Side-chain changes in a minibinder designed against a Roseobacter Rap1a domain protein

The starting design was a minibinder of 72 residues that rested its first helix, one face of its third helix and its C-terminal loop against a Rap1a immunity protein domain-containing protein from an unclassified Roseobacter. All structures and outcomes described here were computed, and none was tested experimentally.

Target sequence: MRVFIAATICVISYWTPNLTLSDTVMNARTLLDACTRVDIDWVNFCNGFMQAAHDQAVGLGLICVPSGTTRLELVETFDVLASRLIALEPTLGEEAGMDVAIIVLSDAYPCN

Starting design: SHFERMRAEVEHSGNPEAARAFDELMGELEARLAGVPDGEEKDRILDEYKRIALERFPDQLDGGRPLDDEQQ

Folding the sequences together gives this model.
Amino acid sequence: MRVFIAATICVISYWTPNLTLSDTVMNARTLLDACTRVDIDWVNFCNGFMQAAHDQAVGLGLICVPSGTTRLELVETFDVLASRLIALEPTLGEEAGMDVAIIVLSDAYPCN
Amino acid sequence: SHFERMRAEVEHSGNPEAARAFDELMGELEARLAGVPDGEEKDRILDEYKRIALERFPDQLDGGRPLDDEQQ
Repeated sequence: MRVFIAATICVISYWTPNLTLSDTVMNARTLLDACTRVDIDWVNFCNGFMQAAHDQAVGLGLICVPSGTTRLELVETFDVLASRLIALEPTLGEEAGMDVAIIVLSDAYPCN
Repeated sequence: SHFERMRAEVEHSGNPEAARAFDELMGELEARLAGVPDGEEKDRILDEYKRIALERFPDQLDGGRPLDDEQQ
């Protein structure tokens, strides 16, 4: 009976990391909930979050926002597009909120 | 809603004249939407009033200043 050393190889494939979002990272579903709340603390939080997502997308060369665009407009854009995206692909609600924010904002404000 | 979040910012600003003016603008919006079904016309009216609110309440809407204005 030959020892199947392929078991070691199978153990390696068993070790391929499922990159799960840390419990301390705000996921997209939680971010969307925060960005649809009307209490001022969450309004301020979401405005700041969308500013940061925008600034990172600029740094990555992914977004071209028209002159005169505001943080409030970014939040509305996120709320509309992220809601639609998660309704179509619910597993995206478990992704990092920053990643989904960058994706949907860059889609709304393409550089061409 | 987006207008409800704007209203929270206006209320937080502590300017009661601005809060009254914002509530009047929202009343005007409600009247403009009366009998208008969901669709392109409703969306245009909502977009128009969003722009009016951003122009009329720049000091009360914390995120209402243009992104490019904050670096001037």

The first helix lay across the target's Val38, Ile40, Val43 and Leu72. From the third helix, Lys50 formed a salt bridge with the target's Glu76, while the loop ran alongside target residues 67 to 72. Each candidate was made from the running best and compared with it. Changes always refer to the binder.

The first candidate changed Glu9 to Leu and His12 to Tyr in the first helix. Glu9 had touched the target's Val43 and hydrogen-bonded to its Asn47, and His12 had rested on its Ile40. The pair was predicted to weaken binding, and no reliable placement emerged. Leucine cannot make that hydrogen bond, although the larger tyrosine may also have contributed.

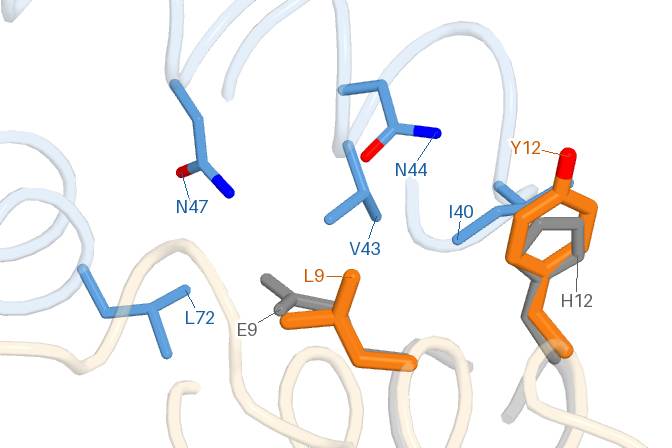
Glu9 to Leu and His12 to Tyr near the target's Ile40, Val43 and Asn47, with old side chains gray, new ones orange and target residues blue. These views use one predicted model apiece and draw its polar contacts as dashes; only those that persist from model to model count as bonds in the text.

Arg5 to Gly was combined with Glu70 to Thr. Arg5, in the first helix, had hydrogen-bonded to the backbone of the target's Cys35 and Arg37 and lain against its Val38 and Val43, whereas Glu70 in the loop had no lasting partner. Predicted binding weakened, leaving the binder's position uncertain. Glycine was the likelier cause, since it removes the side chain and tends to destabilize helices.

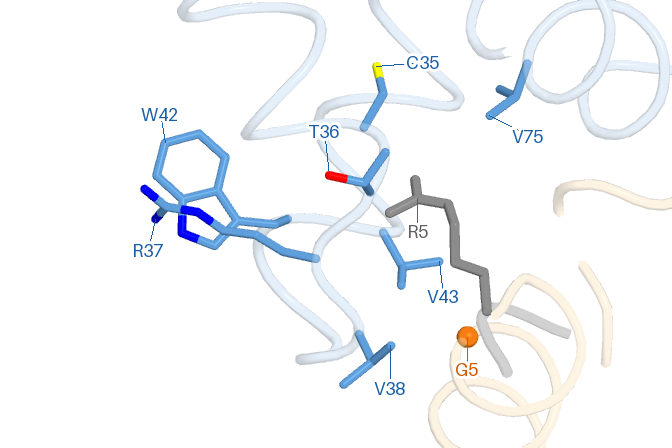
Arg5 to Gly beside the target's Cys35, Arg37 and Val38.

Another candidate paired Arg5 to Leu with Gly63 to Ala. Arg5 again had its bonds to the target backbone, and Gly63 in the loop made backbone hydrogen bonds with the target's Arg71 and Leu72. These changes were predicted to weaken binding, with no dependable arrangement of the complex. Leucine lacks arginine's hydrogen-bond donors, but the alanine's share could not be separated.

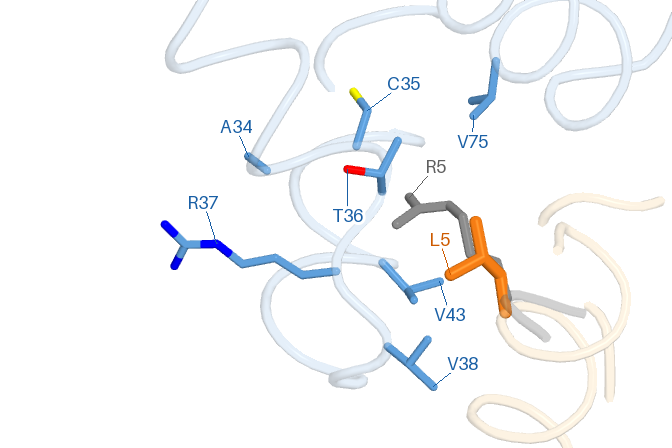
Arg5 to Leu near the target's Cys35, Val38 and Val43.

His2 to Ala came with Leu67 to Val. His2 had touched the target's Leu72 and Glu76, while Leu67 in the loop lay among its His54, Thr69, Thr70 and Leu74, bonding to the Thr69 backbone. Binding was predicted to strengthen, and this became the running best. Ala2 still touched Glu76. Val67 kept the backbone bond, added another to the target's Gln51 and reached its Arg71. The binder's Asp62 traded a backbone bond to Arg71 for a hydrogen bond to the target's Asn47, and the binder's Arg65 paired with the Arg71 backbone. The shorter valine may have let the loop settle better, though neither change was tested alone.

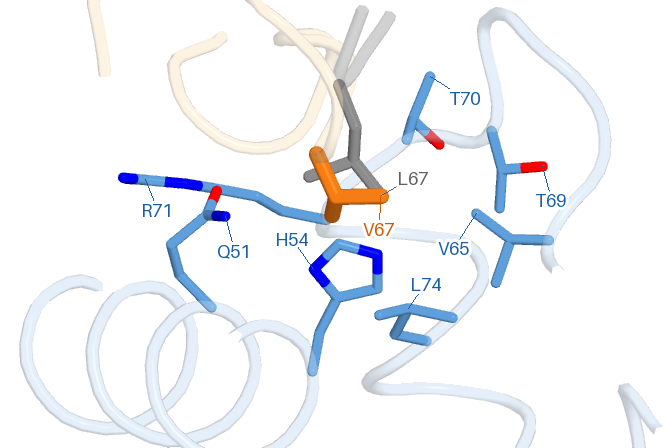
Leu67 to Val among the target's Gln51, His54, Thr69 and Leu74.

Glu9, which now touched only the target's Val43, was then changed to Asp. The predicted result was much weaker binding, without a trustworthy placement. Because the charge was unchanged, the shorter reach or poorer helix-forming tendency of aspartate was probably responsible.

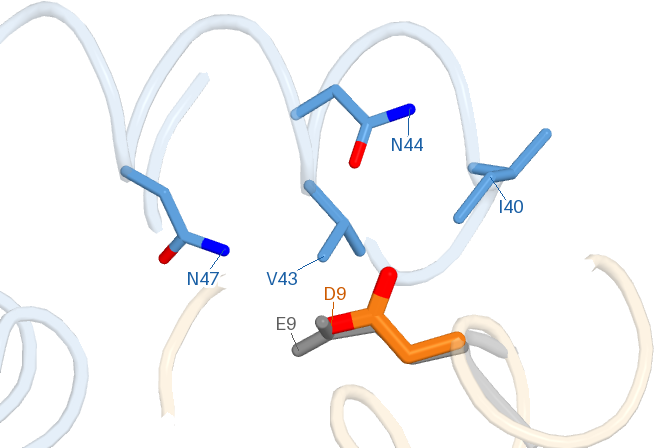
Glu9 to Asp near the target's Ile40, Val43 and Asn47.

Arg5 to Pro and Ala8 to Phe altered the same helix. Arg5 had been bonded to the target's Cys35 and Arg37, and Ala8 had only grazed its Val38, Ile40 and Val43. Together they were predicted to weaken binding greatly, and the complex could not be modelled reliably. Proline could have disrupted the helix as well as losing those bonds, and phenylalanine may have crowded the interface.

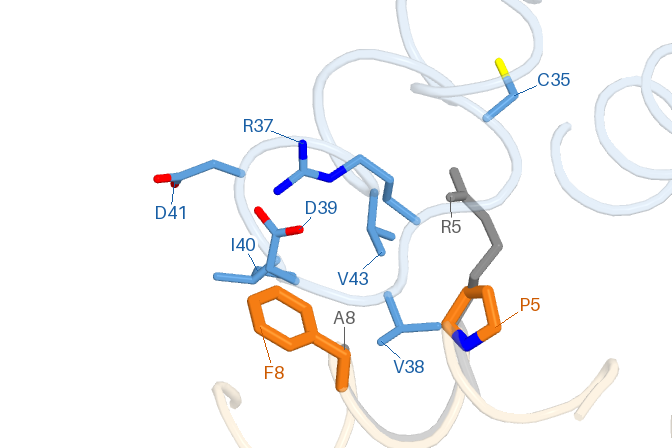
Arg5 to Pro and Ala8 to Phe, laid onto the earlier design's pose, near the target's Cys35, Val38 and Ile40.

In the loop, Asp62 to Asn accompanied Val67 to Tyr. Asp62 had formed a salt bridge with the target's Arg71 and a hydrogen bond with its Asn47, while Val67 sat among its Gln51, His54, Thr69, Arg71 and Leu74. Predicted binding fell sharply. Asn62 merely brushed the target's Asn44 and Arg71. Tyr67 kept its backbone bonds and gained a hydrogen bond to the backbone of the target's Val65, but lost touch with Arg71 and Leu74. The missing charge, the displaced packing or both could explain the loss.

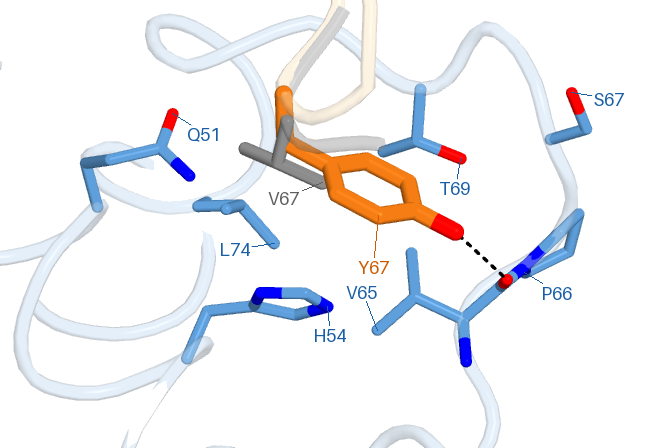
Val67 to Tyr near the target's His54, Val65 and Thr69.

Glu9 to Asp was also tried with Gln72 to Leu. Glu9 had rested on the target's Val43, and the binder's terminal Gln72 had no stable contact. This too was predicted to weaken binding greatly and gave no clear placement. Aspartate alone had done the same, so it probably accounted for the result.

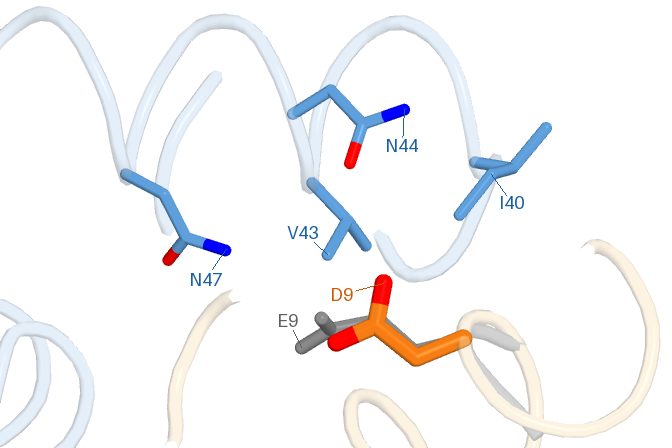
Glu9 to Asp beside the target's Val43 and Asn44.

Glu4 to Arg and Arg5 to Met changed neighbouring helix positions, the first touching the target's Val38 and the second bonded to its Cys35 and Arg37. A large drop in binding was predicted. Arg4 still touched Val38, while Met5 lay against the target's Thr36, Val43 and Val75 without hydrogen bonds. The binder's Asp62 also lost its bond to the target's Asn47. Hydrophobic contact apparently could not replace arginine's polar anchor, though the charge reversal at position 4 may have mattered.

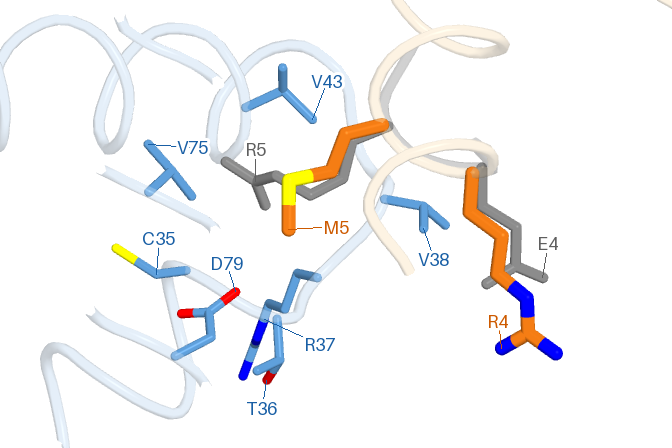
Arg5 to Met and Glu4 to Arg near the target's Thr36, Val38, Val43 and Val75.

The binder's Pro66, which touched the target's Gly68, was changed to Ser. Predicted binding stayed about the same, and the change was not kept. Serine retained the contact, suggesting that the proline ring was dispensable.

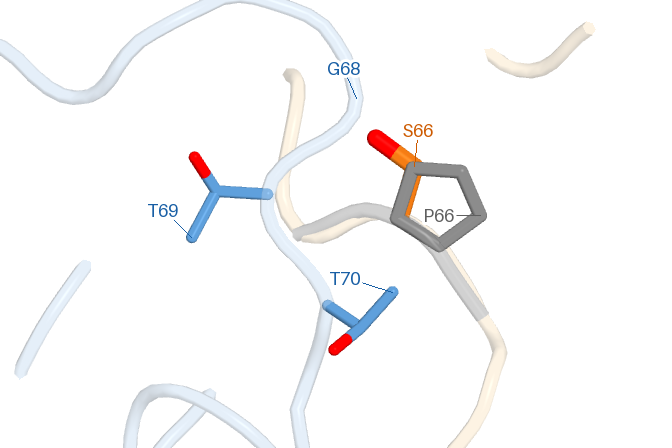
Pro66 to Ser beside the target's Gly68.

His12 to Arg was joined with Arg65 to Tyr. His12 had touched the target's Ile40, and Arg65 had bonded to the backbone of its Arg71, bringing like charges close. The combination was predicted to weaken binding. Arg12 still touched Ile40, and Tyr65 kept the backbone bond while leaning on Arg71. Since an apparent repulsion had been removed, the contacts did not explain this outcome.

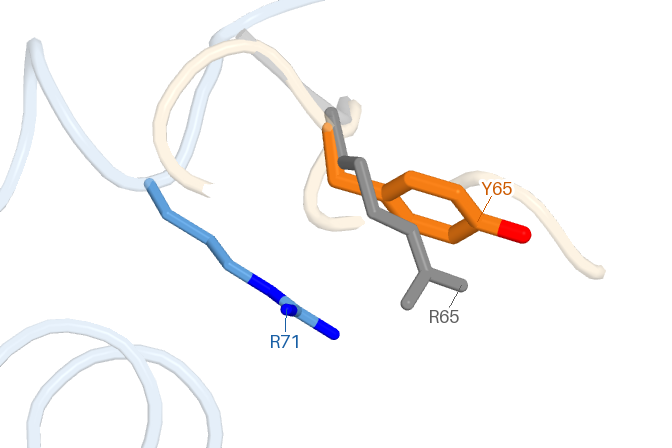
Arg65 to Tyr next to the target's Arg71.

Asp62 to Glu lengthened the side chain that engaged the target's Asn47 and Arg71. The prediction was for essentially unchanged binding, and Asp62 stayed. Glu62 held the salt bridge but lost the Asn47 bond, which suggested that charge mattered more here than that hydrogen bond.

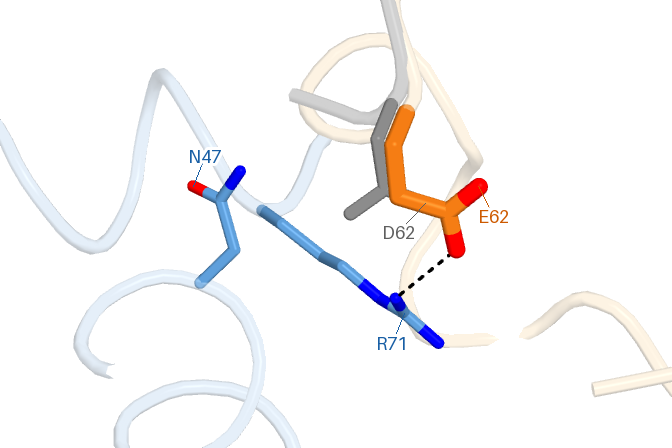
Asp62 to Glu with the target's Asn47 and Arg71.

Gly63 to His added a side chain where only the backbone had bonded to the target's Arg71 and Leu72. It was predicted to weaken binding severely. His63 preserved those bonds and pressed against the target's Asn47 and Leu72. No lost contact accounted for the drop, but the ring may have been too bulky for this space.

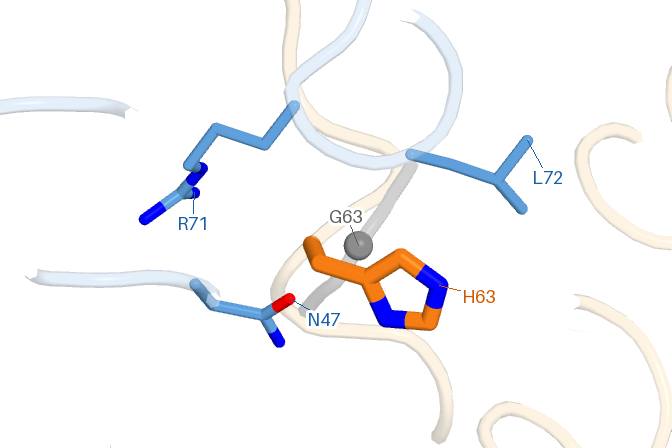
Gly63 to His among the target's Asn47, Arg71 and Leu72.

Glu9 to Met and Asp62 to Asn replaced acidic residues that had met the target's Val43 and its Asn47 and Arg71, respectively. Modelled binding was far weaker, and the binder found no convincing position. Asparagine cannot form the salt bridge, but losing glutamate may have been just as costly.

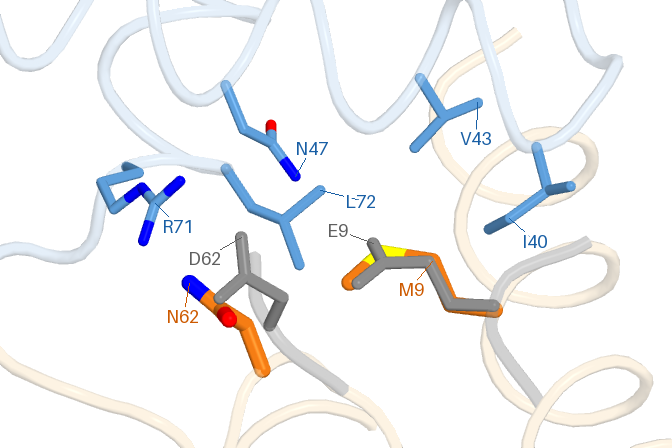
Glu9 to Met and Asp62 to Asn near the target's Val43, Asn47 and Arg71.

Met6 to Phe and Glu9 to Trp put aromatic rings where the first helix had touched the target's Leu72 and Val43. They were predicted to weaken binding greatly, leaving the arrangement unresolved. Either ring might have held the helix away from the target.

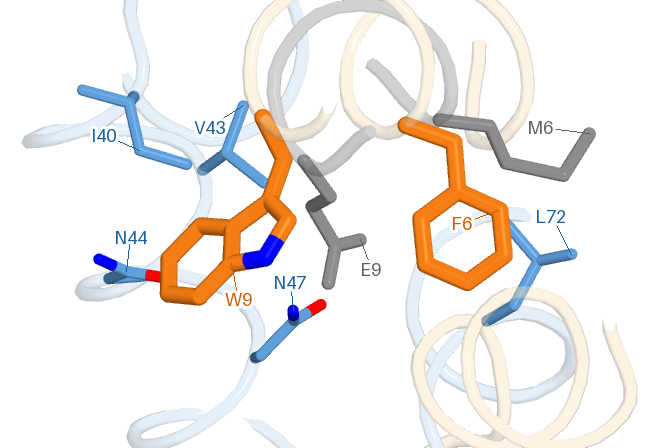
Glu9 to Trp and Met6 to Phe, laid onto the earlier design's pose, near the target's Val43 and Leu72.

Leu54 to Ile, in the third helix, was combined with Glu70 to Pro. Leu54 had touched the target's Leu72, while Glu70 had no persistent contact. The pair was predicted to strengthen binding and joined the running best. Ile54 only skimmed the target's Thr70, and Pro70 its Gln51. The binder's Glu9 reached the target's Ile40, but had also done so in unimproved candidates. The contacts thus explained little, although proline may have stiffened the loop.

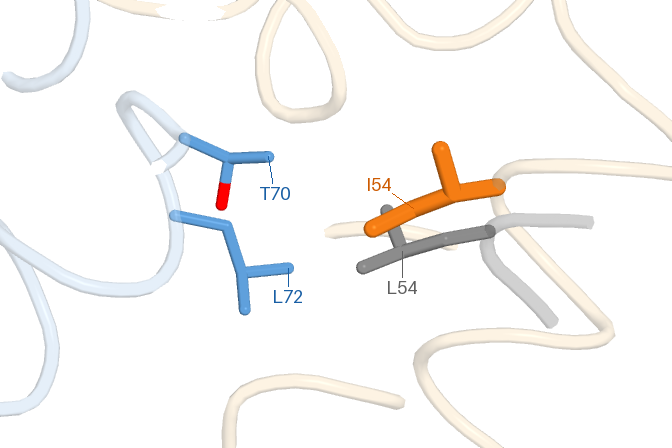
Leu54 to Ile near the target's Thr70 and Leu72.

Gly63, with its backbone bonds to the target's Arg71 and Leu72, was changed to Ser. Stronger binding was predicted, and the change was kept. Ser63 gave up the Arg71 bond but retained the one to Leu72, nestled against that residue and hydrogen-bonded to the target's Asn47. The binder's Lys50 also came to touch Leu72. A small hydroxyl-bearing side chain seemed to suit a space where histidine had fared poorly.

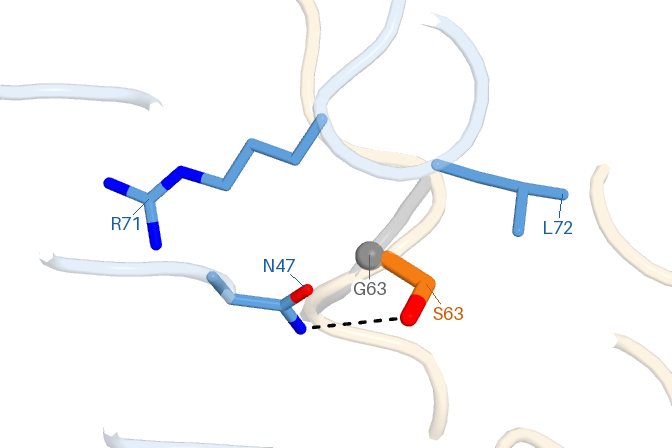
Gly63 to Ser with the target's Asn47, Arg71 and Leu72.

This last candidate was the best overall, carrying His2 to Ala, Leu54 to Ile, Gly63 to Ser, Leu67 to Val and Glu70 to Pro. Its interface was modelled with confidence, and it was predicted to bind far more strongly than the starting design.

Final design: SAFERMRAEVEHSGNPEAARAFDELMGELEARLAGVPDGEEKDRILDEYKRIAIERFPDQLDSGRPVDDPQQ

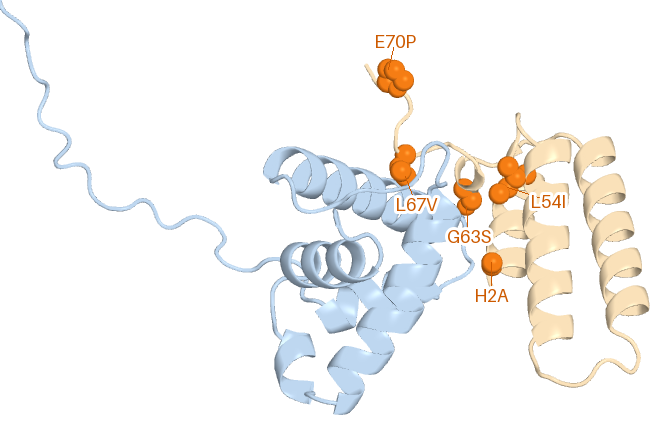
The final complex, with the target pale blue, the binder pale orange and side chains that differ from the start as orange spheres.

The predictions favored a first helix that kept Arg5 bonded to the target's Cys35 backbone, Glu9 over its Ile40 and Val43, and Met6 against its Leu72, with Lys50 from the third helix pairing with its Glu76. In the loop, they favored an acidic residue at position 62 for the target's Arg71, a small polar serine at 63 for its Asn47, and a compact valine at 67 near its His54 and Leu74, with backbone bonds running along the target. Position 66 tolerated serine. The clearest changes to avoid were shortening Glu9 and placing a bulky ring at 63. Replacing Arg5, neutralizing Asp62 and adding aromatic rings to the first helix or position 67 were also disfavored, although that evidence came only from paired changes.